Scientist: What is the target?

Colleague: An ArnR1-like winged helix-turn-helix domain-containing protein from a Candidatus Bathyarchaeota archaeon, possibly just one domain of it. The site is a largely hydrophobic, helical surface with charged edges, running into the C-terminal tail.

Scientist: The target sequence is: MERRDHLIIIAEILRIAKKGVKKTHLVYKANLNHALLEKYLEKLEKQGLISRNTESERKIQTTERGRQFVEKFLNLQAVIPF

The starting antibody Fv, with heavy chain HC and light chain LC, is: VH: QVQLVQSGAEVKKPGSSVKVSCKASGGKIKDHLISWVRQAPGQGLEWMGWILEVFDAENYAQKFQGRVIITADESSNTAYMELNSLKSEDTAVYYCAKYGDSDSDSDGDGHPIGLAIWGQGTMVTVSS VL: DIVLTQTPLSLPVSLGDQASISCRSSQSVVYSNGNTYLHWYLQKPGQSPKLLIYKVSNRLSGVPDRFSGSGSGTDFTLKISRVEAEDLGVYFCSQIMPGLRITFGAGTKLELK

Here is the predicted structure of the unmutated complex.
């Protein structure tokens, strides 16, 4: 499995989780193993960038702060010369 | 409004290291992409790298890869740039700077608008 | 990496003159979202650089309207309609590359004749 840049992985997690996703779906969509994804999720949750609602513990959702950070800092990873 | 205040001038010998600090006020340093830029006397601007602490992420210019370490400390609200194995060519003013917020439309198309906030600079002189 | 070439490197003027500074990129600096992250800075003697113009033509708040930026593709220009003493210094263009890496032009020194 090809190693991806740390920021690319964070951007993928935050984009996939915009509307709420189950952890198993996120593992699949982000092409990560469960242990590695959990390390990212713990960090992102501590920083207030994702939410794991107790009532919806199956769902992981990007917060408004997380969406703002994706827009400000992460979308520019794909500069495309025209 | 975020302000950046840097540590004072330093005189160093070749082969040593320097660690310049950049303290933020008016905002939390971890929430901002902090860049370091240097300028040798009479020369242009040279980007060294950045840190975005909220993501535990950093990026270094290839020229400085392996010699520069950029860090941040949330408790002191301070970013640091450490440059190792100093040479006389490293004599320069070192700046920290923050990307400005985008003024894009309401659809959240915010983008970096360049380095809008600069520290006052720190002169580092490397001489025998 | 994208190289920014500024011309001229030195621009002697009289106060009140119009000044024009060119920045050419080695390739397009247009993002997939249609934005061009080509910026202009002024560094006055003994001071930190100051952002003047972002995304080709947008003046930062507090920048006088005698400054204007223009261009597209790979060719960009900063104009000063009537040079004042406070405008003297070195002008840099810059752009953002993938990974939020920054490159700067070599600078254009605006100075009195």
């Amino acid at each position: 499995m090809e190693r991806r840049d740390h920021l690319i992985i964070i951007a993928e997690i935050l984009r996939i989780a915009k509307k709420g996703v189950k952890k198993t779906h996120l593992v699949y969509k982000a092409n990560l193993n469960h242990a590695l994804l959990e390390k990212y999720l713990e960090k992102l949750e501590k920083q207030g960038l994702i939410s794991r609602n107790t009532e919806s513990e199956r769902k992981i959702q990007t917060t408004e702060r997380g969406r703002q950070f994706v827009e400000k800092f992460l979308n520019l990873q794909a500069v495309i010369p025209f | 409004q975020v302000q950046l205040v840097q540590s004072g001038a330093e005189v160093k010998k070749p082969g040593s290291s320097v660690k310049v600090s950049c303290k933020a006020s008016g905002g939390k340093i971890k929430d901002h992409l902090i860049s370091w830029v240097r300028q040798a006397p009479g020369q242009g601007l040279e980007w060294m790298g950045w840190i975005l602490e909220v993501f535990d992420a950093e990026n270094y210019a290839q020229k400085f890869q392996g010699r520069v370490i950029i860090t941040a400390d949330e408790s002191s609200n301070t970013a640091y740039m450490e440059l190792n194995s100093l040479k006389s060519e490293d004599t320069a003013v070192y700046y920290c700077a923050k990307y400005g917020d985008s003024d894009s439309d309401s659809d959240g198309d915010g983008h970096p608008i360049g380095l809008a906030i600069w520290g006052q600079g720190t002169m580092v002189t490397v001489s025998s | 990496d994208i190289v920014l070439t500024q011309t001229p490197l030195s621009l002697p003027v009289s106060l009140g003159d119009q000044a024009s500074i060119s920045c050419r990129s080695s390739q397009s600096v247009v993002y997939s979202n249609g934005n061009t992250y080509l910026h202009w800075y002024l560094q006055k003697p003994g001071q930190s650089p100051k952002l003047l113009i972002y995304k080709v033509s947008n003046r930062l708040s507090g920048v006088p309207d005698r400054f204007s930026g223009s261009g597209s593709g790979t060719d960009f220009t900063l104009k000063i309609s009537r040079v004042e003493a406070e405008d003297l210094g070195v002008y840099f263009c810059s752009q953002i590359m993938p990974g939020l890496r920054i490159t700067f032009g070599a600078g254009t020194k605006l100075e009195l004749k």

How do we read the positions and outcomes?

Colleague: Numbering is sequential along each chain, and residues without HC or LC belong to the target. All structures and binding effects are computed by a model, not measured. Each candidate is made from, and compared with, the best design so far, called the reference.

Scientist: What happens with HC L52→T, HC V54→L and HC H111→E?

Colleague: Computed binding goes down sharply, and the model cannot place the antibody reliably. In the reference, HC L52 and HC V54 in CDR-H2 cover target F73, F69 and Q47, while HC H111 in CDR-H3 rests on L76. Adding polarity against hydrophobic residues may hurt, but these edits cannot be separated.

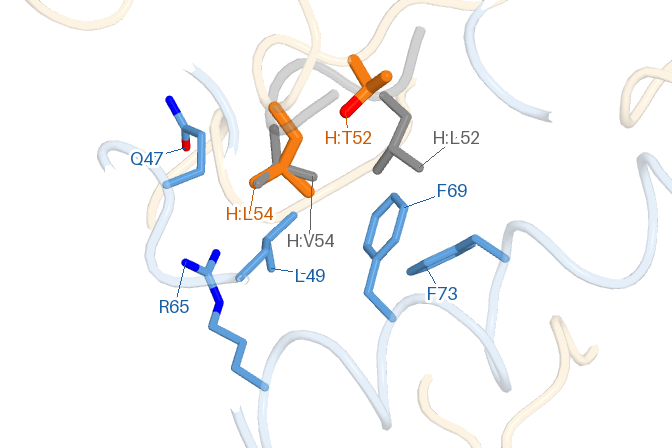
HC V54→L and HC L52→T near target Q47, F69 and F73, with old side chains gray, new ones orange and target residues blue. Each close-up shows one of several predicted models, with close polar atoms joined by dashes; the text follows the consensus of the predictions, so the two can differ.

Scientist: And HC D31→N?

Colleague: The predicted effect is strongly negative. This CDR-H1 aspartate forms a salt bridge with target R65 and lies against F69. Asparagine has nearly the same shape but no charge, and the binding position becomes uncertain, suggesting that the charge matters.

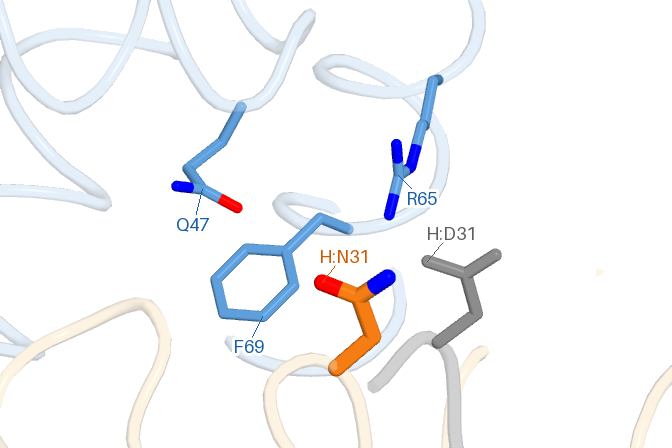
HC D31→N beside target Q47, R65 and F69.

Scientist: How about HC L33→G with LC Y31→E?

Colleague: Computed binding goes down, with no dependable pose. Glycine removes the CDR-H1 side chain touching target F73, and glutamate puts a charge where the CDR-L1 tyrosine meets L76 and V79. Either could weaken hydrophobic packing.

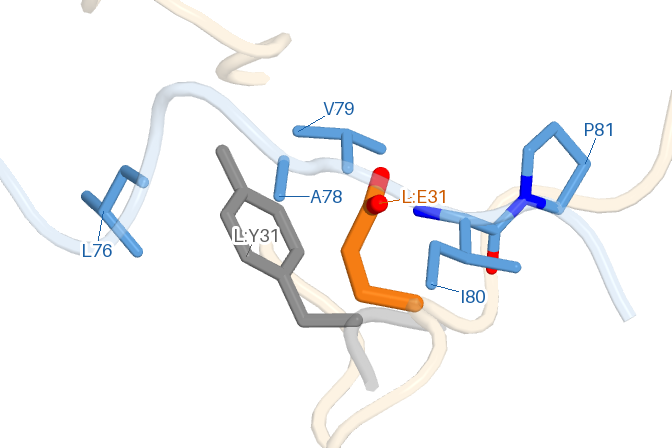
LC Y31→E, overlaid on the reference pose, near target L76 and V79.

Scientist: What does HC D31→W do?

Colleague: Its predicted effect is negative, though less so than asparagine's, and placement is again unreliable. Both replacements give up the pairing with target R65, which extra aromatic surface apparently cannot replace.

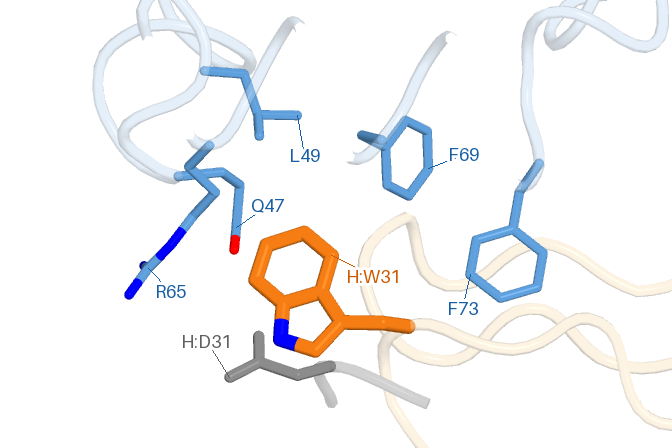
HC D31→W near target R65, F69 and F73.

Scientist: What about HC G108→N?

Colleague: Computed binding is essentially unchanged, so the reference stays. This CDR-H3 glycine only grazes target E71, and asparagine finds no lasting partner.

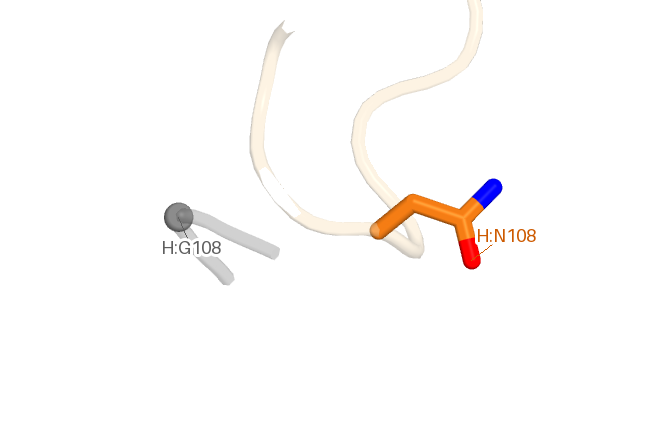
HC G108→N, with the old binder overlaid on the new pose and no target residue close enough to draw.

Scientist: And HC L52→K?

Colleague: A large negative effect is predicted, and the complex no longer settles. Leucine lies against target F73, where burying a charged lysine would probably be costly.

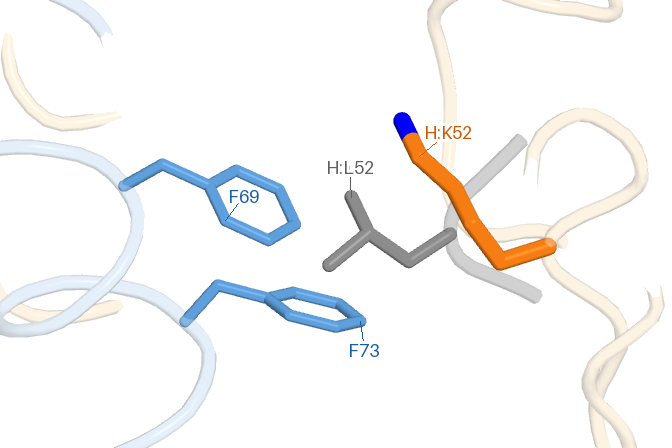
HC L52→K beside target F69 and F73.

Scientist: How does LC Y31→Q fare?

Colleague: The predicted effect is about neutral, and the edit is not kept. Glutamine loses the tyrosine's contacts with target L76 and V79, while HC F55 trades L74 for L44. The tyrosine seems dispensable in this reference.

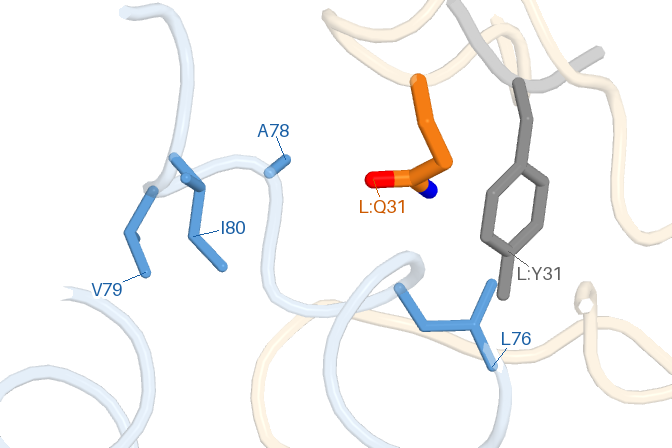
LC Y31→Q near target L76 and V79.

Scientist: What of LC L100→T?

Colleague: Computed binding goes down. This CDR-L3 leucine reaches target F73 and L76, and with threonine the pose is uncertain. A shorter, more polar side chain likely covers them poorly.

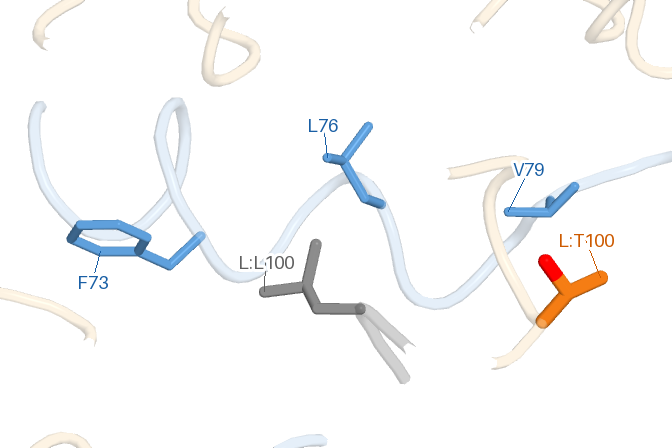
LC L100→T, overlaid on the reference pose, near target F73, L76 and V79.

Scientist: Suppose we combine HC L52→Y and LC Y37→S?

Colleague: Computed binding goes far down, leaving no trustworthy pose. Tyrosine brings a ring and a hydroxyl toward target F73, while serine removes the CDR-L1 ring that meets L76. A buried hydroxyl or the lost packing could be responsible.

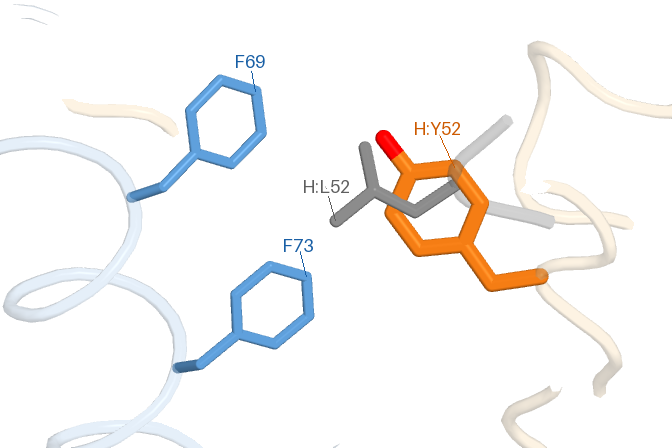
HC L52→Y beside target F69 and F73.

Scientist: And HC L33→R, HC V54→F and LC Y31→D?

Colleague: The predicted effect is very negative, with no clear placement. Charges replace side chains touching target F73, L76 and V79, and a bulky ring replaces the valine against Q47 and F69. Both charge burial and crowding are plausible.

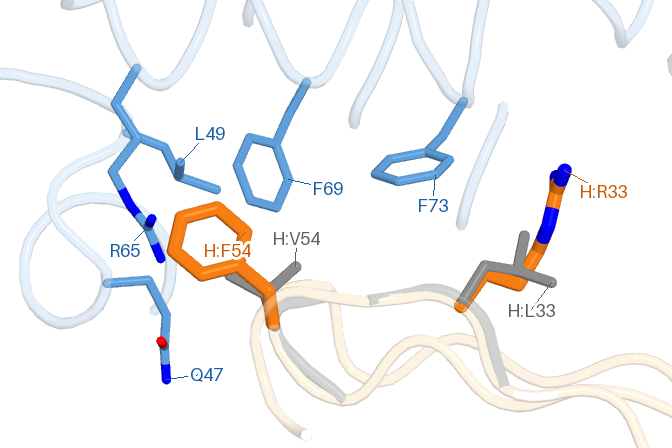
HC V54→F and HC L33→R, overlaid on the reference pose, near target Q47, F69 and F73.

Scientist: What comes of HC L52→F, HC A57→S and HC S102→T?

Colleague: Computed binding goes up, and this candidate becomes the reference. HC F52 reaches target F69 as well as F73, HC S57 keeps alanine's contact with L7, and HC T102 newly brushes K72. HC D101 gains a backbone hydrogen bond to K72 and joins HC I113 against F73, while HC D56 and HC P112 lose packing on K43 and L76, respectively. An aromatic cluster without tyrosine's hydroxyl is an appealing explanation, but no edit is isolated.

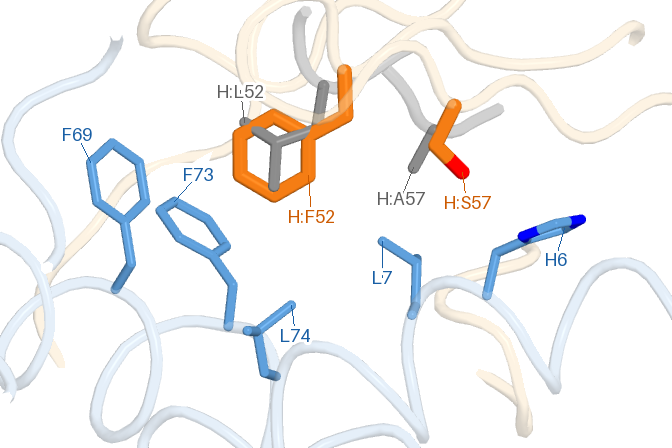
HC L52→F and HC A57→S near target L7, F69 and F73.

Scientist: What about HC W50→E, LC V29→R and LC Y31→L?

Colleague: The predicted effect is heavily negative, and the pose is unresolved. In the reference, HC W50 covers target L7, LC V29 meets V79, and LC Y31 spans L76, A78 and V79. The new charges may suit these nonpolar partners badly, though the leucine could also contribute.

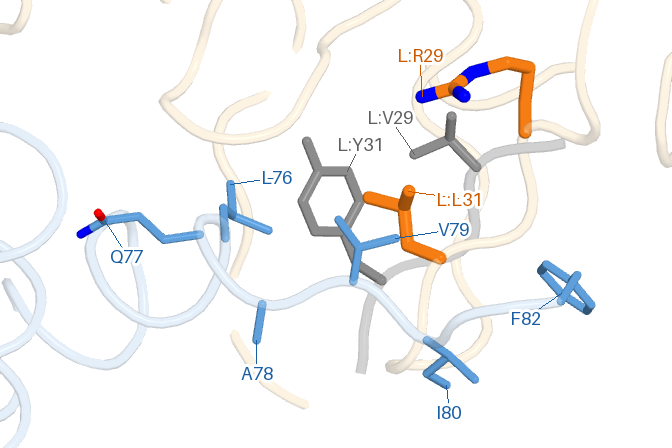
LC Y31→L and LC V29→R, overlaid on the reference pose, near target L76, A78 and V79.

Scientist: And HC D56→N, LC Y31→Q and LC S32→T?

Colleague: Computed binding goes down steeply, with no reliable arrangement. HC D56 forms a salt bridge with target K43, whereas LC S32 only skims N75, A78 and I80. Since LC Y31→Q is neutral in the starting design, the lost charge is a suspect, but the reference differs now.

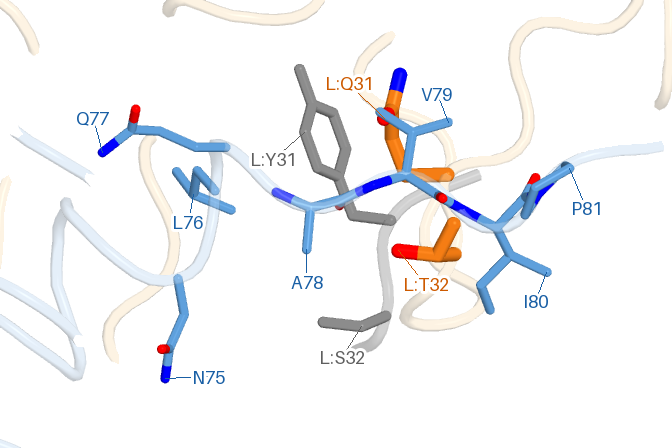
LC Y31→Q and LC S32→T, overlaid on the reference pose, near target N75, L76, A78, V79 and I80.

Scientist: What does LC I96→L do?

Colleague: The predicted effect is positive, giving a new reference. In CDR-L3, isoleucine has no consistent target contact and leucine only brushes I80, but the pose shifts. LC Y31 gains I80, LC N33 gains V79, and HC D31 meets F69. Meanwhile HC W50 leaves L7, HC I113 leaves F73, and HC D101 loses its backbone hydrogen bond to K72. The altered branching may help indirectly by reseating the antibody.

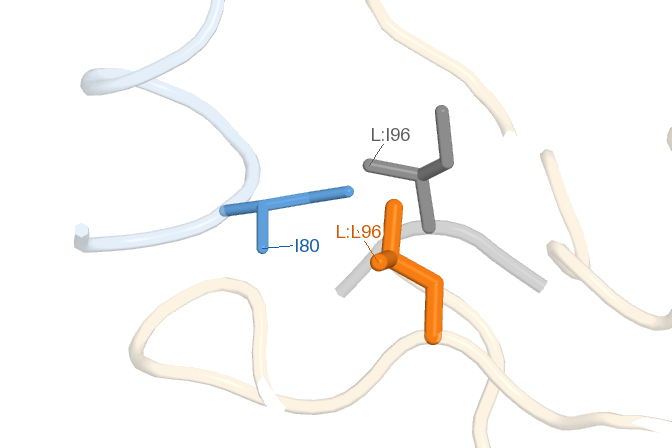
LC I96→L beside target I80.

Scientist: How about HC L33→V, HC F52→L and HC P112→A?

Colleague: Computed binding goes down markedly, and the pose becomes doubtful. All the replaced residues touch target F73, with HC F52 also on F69. Leucine at HC 52 is tolerated in the starting design, but shrinking these side chains together probably leaves F73 poorly enclosed.

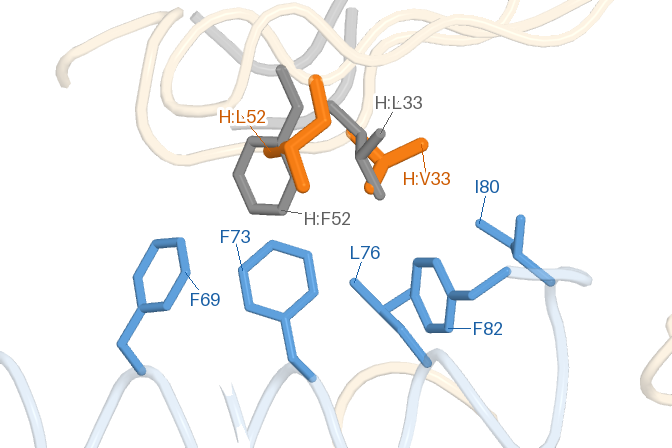
HC F52→L and HC L33→V near target F69 and F73.

Scientist: And HC E53→K with HC I113→L?

Colleague: Computed binding goes up, so both edits enter the reference. HC 53 in CDR-H2 has no persistent target contact with either charge. HC 113 in CDR-H3 goes from none to lightly touching L76 and I80. Such faint contacts do not explain the gain.

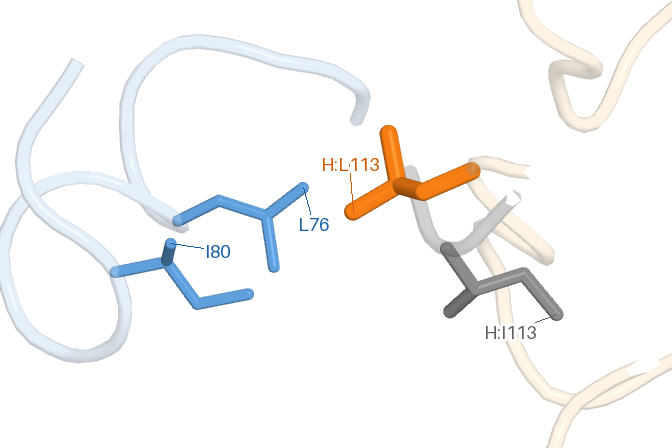
HC I113→L near target L76 and I80.

Scientist: What happens with LC Y31→G, LC N33→M and LC G99→M?

Colleague: The predicted effect is strongly negative. LC 31 gives up target V79 and I80 to graze A78, and LC 33 moves from V79 to A78. LC M99 contacts D5, I80 and P81, but its backbone hydrogen bond switches from P81 to V79. In the shifted pose, HC L33 and HC D101 leave F73 and HC F55 leaves L74. New contacts, including HC L33 with L76 and HC F52 with L7, apparently cannot compensate.

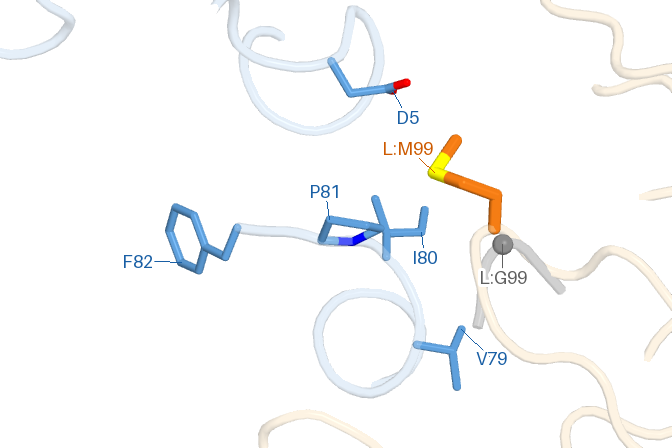
LC G99→M near target D5, V79, I80 and P81.

Scientist: And HC L33→A, HC F55→L and LC N33→I?

Colleague: Computed binding goes down a long way, without a credible pose. HC F55 in CDR-H2 nests among target L7, I10, L44, L49, F69 and L74, with a backbone hydrogen bond to H6. Leucine may underfill that pocket, but the edits at HC L33, against F73, and LC N33, against V79, could share the blame.

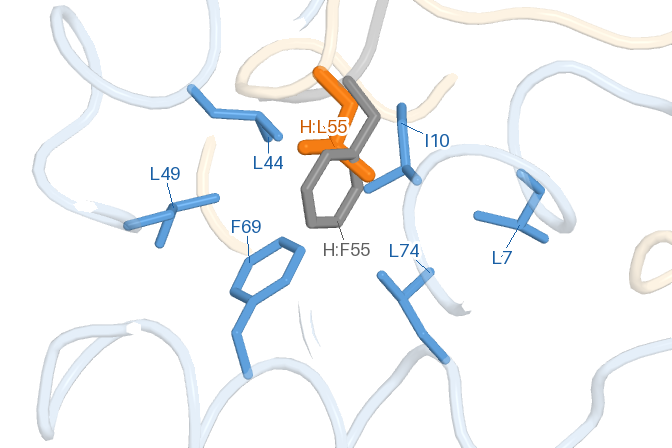
HC F55→L among target L7, I10, L44, L49, F69 and L74.

Scientist: Which design is best overall?

Colleague: The one carrying HC L52→F, HC E53→K, HC A57→S, HC S102→T, HC I113→L and LC I96→L. Its computed binding is far above the start, and its modelled interface is confident.

Its sequence is: VH: QVQLVQSGAEVKKPGSSVKVSCKASGGKIKDHLISWVRQAPGQGLEWMGWIFKVFDSENYAQKFQGRVIITADESSNTAYMELNSLKSEDTAVYYCAKYGDTDSDSDGDGHPLGLAIWGQGTMVTVSS VL: DIVLTQTPLSLPVSLGDQASISCRSSQSVVYSNGNTYLHWYLQKPGQSPKLLIYKVSNRLSGVPDRFSGSGSGTDFTLKISRVEAEDLGVYFCSQLMPGLRITFGAGTKLELK

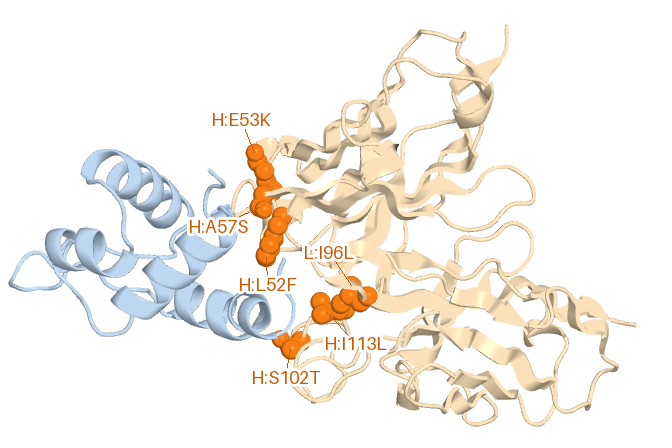
The whole final complex, with the target pale blue, the binder pale orange and side chains differing from the start as orange spheres.

Scientist: So what does this target want from a binder?

Colleague: The predictions favor a hydrophobic center: HC F55 in the pocket, HC F52 across target F69 and F73, HC L33 against F73, HC V54 against Q47 and F69, and HC H111 along K72, F73 and L76. At the edge, they favor acidic HC D31 opposite R65 and, less certainly, HC D56 near K43, while HC K30 hydrogen-bonds to Q47.

The light chain holds the tail in the model, with LC Y31, LC N33 and LC Y37 along V79 and I80, LC P98 and the LC G99 backbone at P81, and nonpolar LC L100 at F82. Leucine is preferred to isoleucine at LC 96.

The predictions argue against neutralizing HC D31, putting charges against the hydrophobic surface, shrinking the side chains around F73, or gaining tail contacts at the expense of that center.